Engineer: The target is the chaperone NapD from Alphaproteobacteria, possibly just one domain: MSDEIHISSLIVHARPDALANVTARIQALGGEIVPSAGDASRLIVLVEQPSARATADILDAINAIQGVYSALPVYHHAEPAVCLAEPMP

The starting nanobody, numbered sequentially, is: QLQLVESGGGLVQPGGSLRLSCEASGFTAGISIYYWYRQAPGKQRELVAFISHKYRTSYADSVKGRFTISRDNAKNTVYLQMNSLRPEDTAIYYCAKKEITFGGPDYYWGKGTPVTVSS

Predicted starting complex, target first:
């Protein structure tokens, strides 16, 4: 019963010339970059982790990447194990 | 528009196996959780299993050890391998998706595929 999943949406604002490195570092941390047209300074990042603490650790790591101005959560969702899950709408 | 289409249902004897597929088509821009639900006649729809974007899984106690959910992101397809089927597994099986993007979750449902487990 320990299959809880935490999913967060982050907006990462970074120096445009650092975006390739920032993207690579975020992906190495397990973040998923959502494709976005036309924005050279902001990335939408989805993070899936087994706990809120693990999510916070990734957010801290992203904020520490050279060239990142800010990384802020926009949305957070905890999906409980099936036996505790709420019905989907 | 994203559509979910289930297939692979049918009639099977107790102890048999079936593999359900759910193919997603259309627009997708986020990360997703896929679900299999089922609804037996006269009963409430129940969640059977889910698989996250990073392949983490969870199962209802009634199916653990017998059912396996999996996904192939290259084909936009999710599967439910059902082994050791029992008559109480008889239901319409539905694929569902929660897609999480910048603005929050969107929800999608398939139309269902019937499974009958009977002698």

Analyst: Every structure and binding verdict here comes from computation rather than experiment.

Engineer: What does S58Y/F102M/Y107G do to the nanobody?

Analyst: It is predicted to destabilize the complex. Originally, binder S58 hydrogen-bonds to target V82's backbone, F102 rests on target I11, I44 and V74, and Y107 lies against target M88 and P89. The candidate has no reliable placement, so its new contacts are unknown.

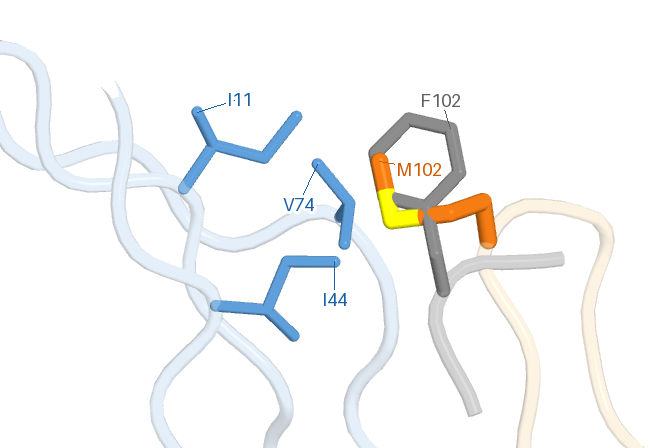
F102M near target I11, I44 and V74, with the old side chain gray, the new orange and target residues blue. These views use one predicted model apiece and draw its polar contacts as dashes; only those that persist from model to model count as bonds in the text.

Engineer: What about F50I/K98N?

Analyst: By the model, it is less likely to bind, and its position is uncertain. Binder F50, in CDR2, covers target I5 and E79 through V82, while K98, in CDR3, bonds to target H77 and E79. Losing the broad ring or the salt bridge to E79 could explain the result.

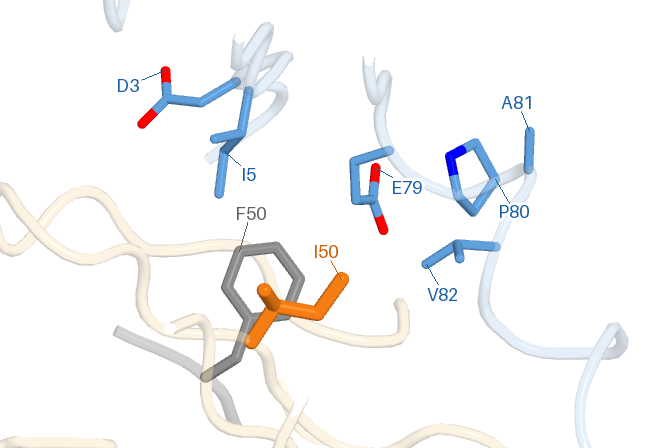
F50I beside target I5 and E79 through V82.

Engineer: And H53G/S58G, both in CDR2?

Analyst: The predicted complex is less stable. Binder H53 bonds to target E48 through its backbone, and S58 to target V82. No dependable structure emerges, but two glycines may loosen the loop, and one removes serine's hydroxyl.

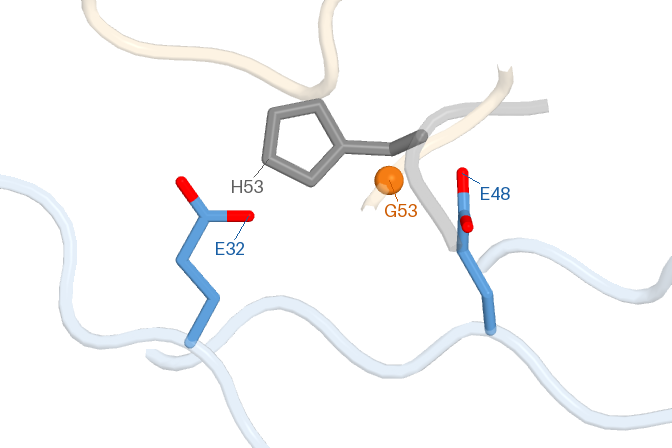
H53G with target E32 and E48.

Engineer: How does F50T/P105D fare?

Analyst: Binding becomes less likely in the model, with no settled arrangement. Threonine probably cannot cover the surface under binder F50, and aspartate puts a charge where binder P105 meets target Y75.

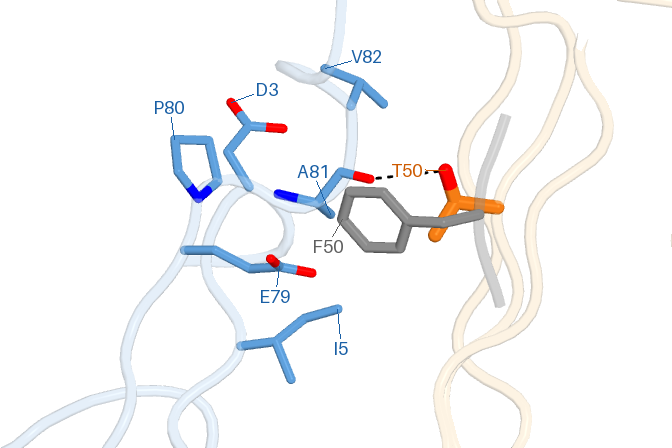
F50T near target I5 and E79 through V82.

Engineer: What happens with R56W/F102W?

Analyst: These replacements are predicted to destabilize the complex. Binder R56 lies along target I5 and P50, and F102 occupies the hydrophobic patch around target I44. Tryptophan may be too bulky at either site, though the structure is too uncertain to tell.

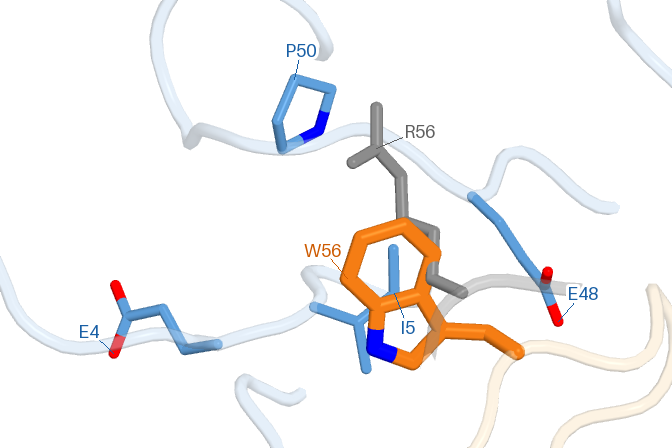
R56W among target E4, I5, E48 and P50.

Engineer: And T57I/Y107K?

Analyst: The model rates it less likely to bind and cannot place it reliably. Binder T57 only grazes target D3, so losing the Y107 ring against target M88 and P89 seems the likelier cause, but neither replacement is isolated.

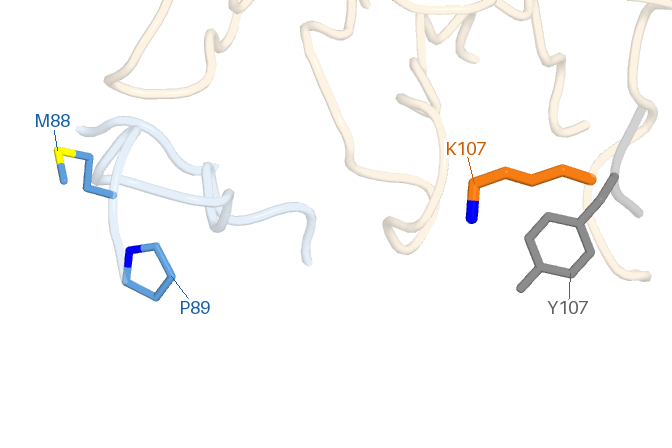
Y107K beside target M88 and P89.

Engineer: What does Y35F/S52G give?

Analyst: Lower predicted stability, without a clear binding mode. Binder Y35, in CDR1, hydrogen-bonds to target E79, and S52, in CDR2, to target E48. Each replacement removes a hydroxyl suited to an acidic partner.

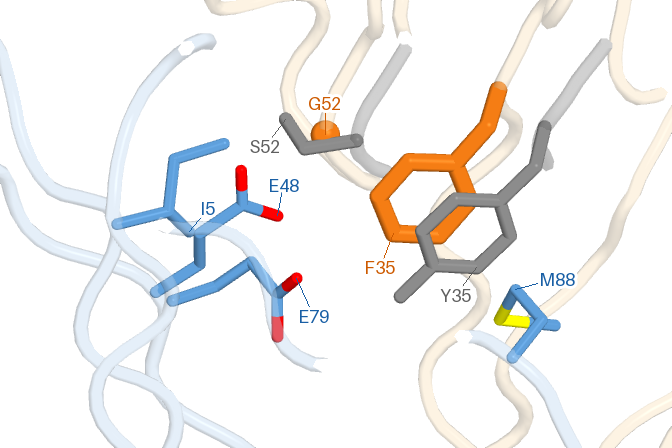
Y35F/S52G with target I5, E48, E79 and M88.

Engineer: How about K54H/K98H/Y108L?

Analyst: It is expected to destabilize the complex. Binder K54 bonds to target G30's backbone, K98 pairs with target E79, and Y108 merely brushes target M88. The new contacts are unresolved, but histidine, shorter and mostly neutral, may substitute poorly for lysine.

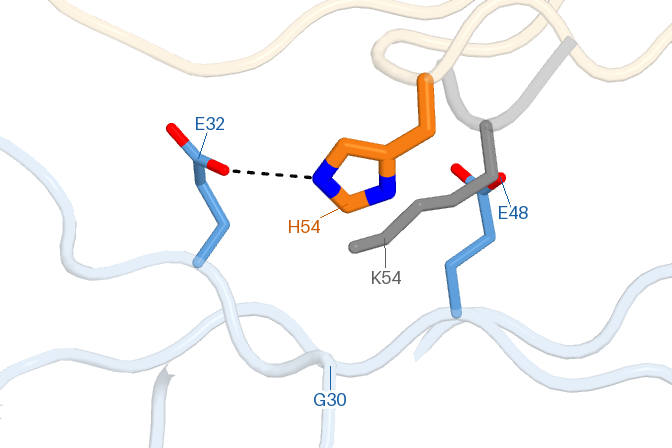
K54H near target G30, E32 and E48.

Engineer: And I33V/A96E?

Analyst: This candidate is less likely to bind, by the model, and lacks a trustworthy structure. Valine shortens binder I33 against target I7 and E79, while glutamate adds bulk and charge where binder A96 meets target M88. Either could hurt. The starting design remains the parent sequence.

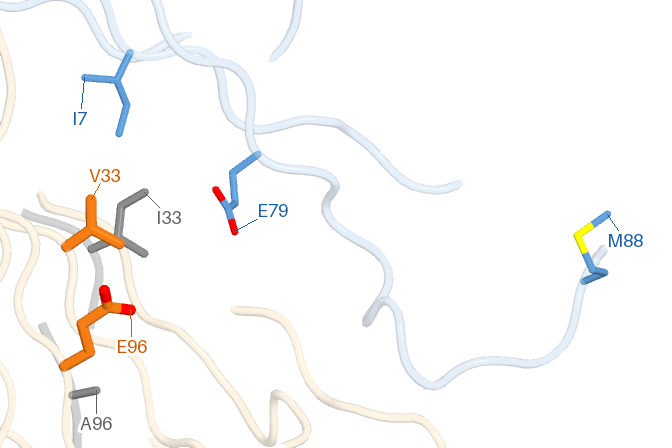
I33V/A96E with target I7, E79 and M88.

Engineer: What about I100F/G103L/Y107K, all in CDR3?

Analyst: It is predicted to stabilize the complex and becomes the parent sequence. Binder F100 keeps isoleucine's contacts with target I7 and Y75 and adds H77. L103 skims target V74 and Y75, where glycine had no steady contact, and K107 trades target M88 and P89 for a glancing touch on E86.

Binder T101 gains a backbone bond to target Y75, although Y37 and S58 lose their bonds to the target backbone. The larger ring may outweigh these losses, but credit belongs to the set.

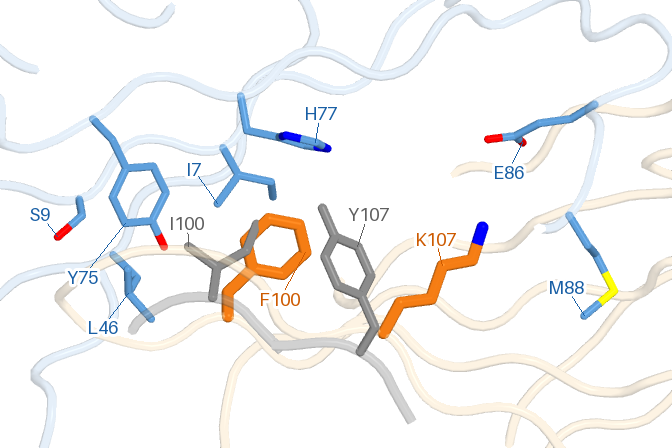
I100F/Y107K with target I7, Y75, H77, E86 and M88.

Engineer: How does F50T/S52H compare?

Analyst: It is far less likely to bind, by the model, with no reliable placement. Binder F50 now covers target I5 and P80, while S52 touches target I5 and bonds to E48. Threonine may leave a gap, and histidine may crowd serine's site.

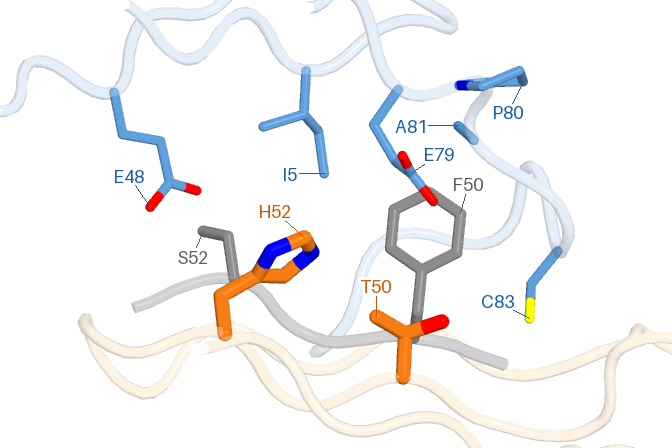
F50T/S52H near target I5, E48 and P80.

Engineer: And Y35S/S52R?

Analyst: Predicted stability falls sharply, and the geometry is uncertain. Serine probably cannot reach target E79 as binder Y35 does. Arginine complements target E48 in charge but may not fit where binder S52 sits.

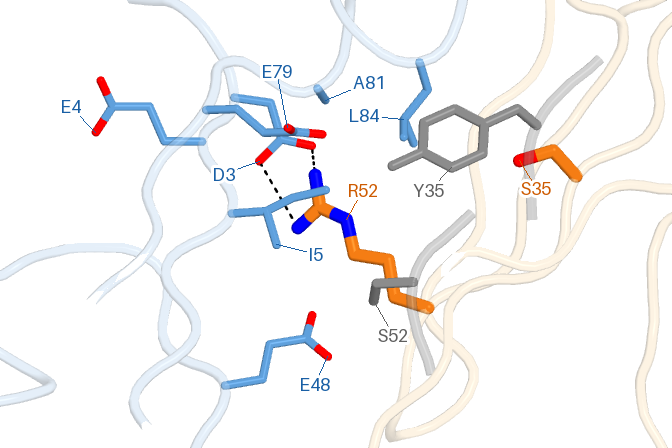
Y35S/S52R among target I5, E48 and E79.

Engineer: What comes of K54W/T101V/F102Y?

Analyst: It is predicted to destabilize the complex greatly. Tryptophan removes binder K54's amine, the likely donor to target G30. Binder T101 and F102 make backbone bonds to target Y75 and S9, and tyrosine adds a hydroxyl near hydrophobic target I44 and V74. Without a dependable structure, the cause stays open.

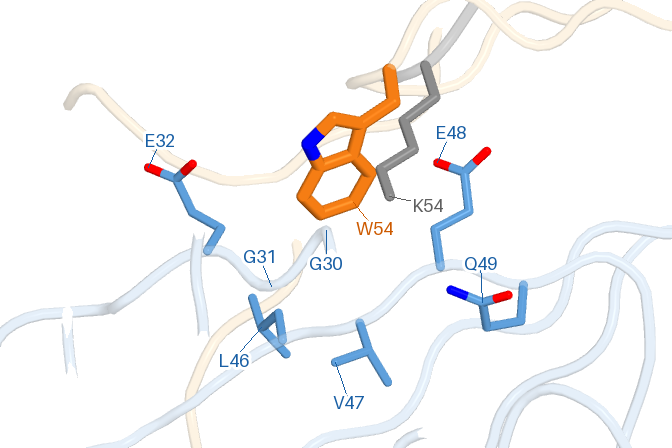
K54W beside target G30, E32 and E48.

Engineer: And Y35L/S52K?

Analyst: The model makes binding much less likely and finds no convincing arrangement. Leucine cannot reproduce binder Y35's hydrogen bond to target E79, and lysine again puts a long side chain in the possibly tight space by target I5 and E48.

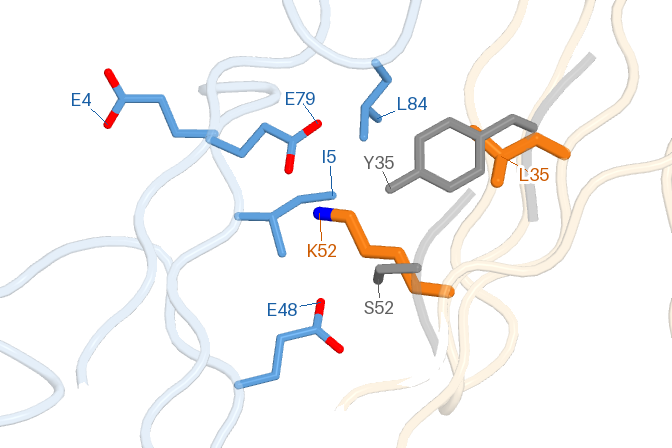
Y35L/S52K with target I5, E48 and E79.

Engineer: What does T57I/T101G do?

Analyst: It is more likely to bind, by the model, so both replacements join the parent sequence. Binder position 57 has no steady contact before or after, and G101 keeps the backbone bond to target Y75. Binder I31 gains packing against target I7 and V47, and K54 against target G30, while Y35 loses target E79 and S52 loses target I5. Glycine may let the loop settle differently, but the direct contacts don't explain the gain.

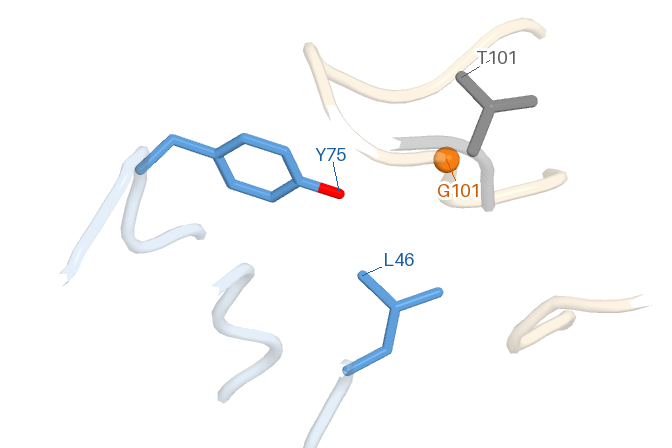
T101G near target L46 and Y75.

Engineer: How about F102L/K107E?

Analyst: The pair is predicted to destabilize the complex. Binder L102 retains phenylalanine's contacts with target S9, I44 and V74 and adds I11. However, K107 forms a salt bridge with target E86 in the parent sequence, whereas E107 has no steady partner. Binder Y37 also loses target E86, and F50 loses target A81 and C83, although Y35 and S52 regain contacts. Repulsion between the glutamates is a plausible cause.

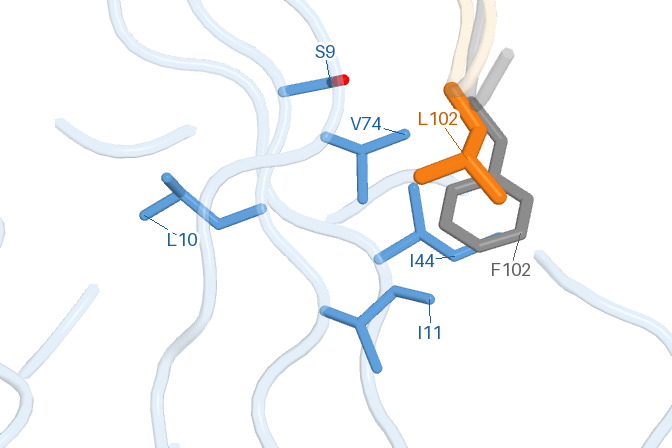
F102L with target S9, I11, I44 and V74.

Engineer: And R56N/F100M/G104S?

Analyst: Binding is far less likely in the model, and the placement is unresolved. Binder R56 reaches target S2's backbone and I5, F100 spans target I7, H77 and E79, and G104 grazes target Y75. Losing arginine's reach, the ring or glycine's flexibility could each contribute.

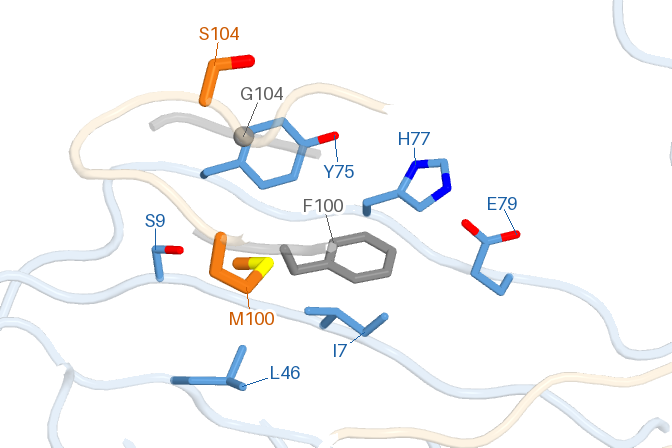
F100M/G104S near target I7, Y75, H77 and E79.

Engineer: What about E99Q/D106N?

Analyst: It is predicted to stabilize the complex and is carried forward. Neither CDR3 position contacts the target steadily, before or after, so contacts offer no explanation. Removing two negative charges may ease repulsion from this acidic surface.

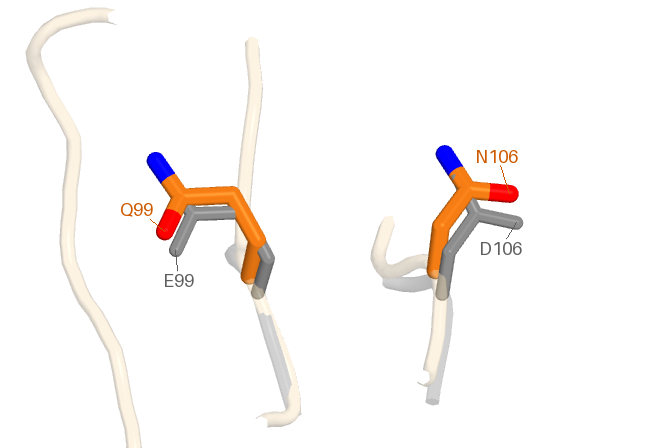
E99Q/D106N, with no target residue close enough to draw.

Engineer: Which design is best overall?

Analyst: The one carrying T57I/E99Q/I100F/T101G/G103L/D106N/Y107K is predicted to be far more likely to bind than the start, with a moderately confident interface: QLQLVESGGGLVQPGGSLRLSCEASGFTAGISIYYWYRQAPGKQRELVAFISHKYRISYADSVKGRFTISRDNAKNTVYLQMNSLRPEDTAIYYCAKKQFGFLGPNKYWGKGTPVTVSS

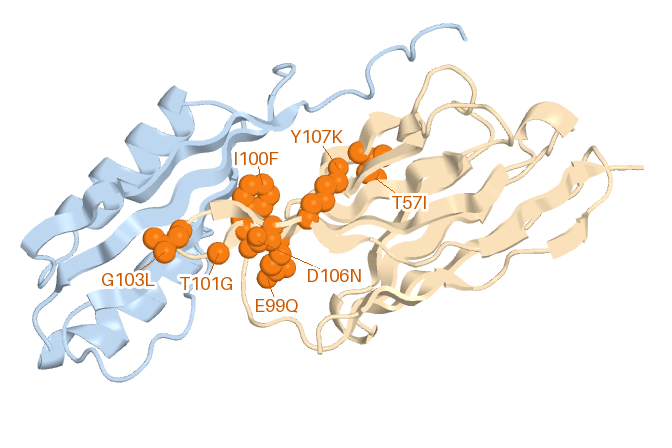
The final complex, with the target pale blue, the binder pale orange and side chains differing from the start as orange spheres.

Engineer: What does this target want from a binder?

Analyst: The predictions favor hydrophobic packing on its strands and adjoining loop. Binder F50 covers target I5 and A81 through C83, F100 covers target I7, H77 and E79, and F102 covers target I44 and V74. Binder I31 and I33 also gather around target I7.

They favor polar partners alongside: a small hydroxyl at binder 52 for target E48, lysine at 98 for target E79, and long donors at 54 and 56 for the target backbone. The backbone of binder 101 and 102 bonds to target Y75 and S9.

Candidates that shrink binder F50, replace S52 or K98, or add acidic residues to CDR3 all fare worse in the model. These are inferences from combined replacements, and context matters: T57I and Y107K lose together, yet each belongs to a set that improves predicted binding.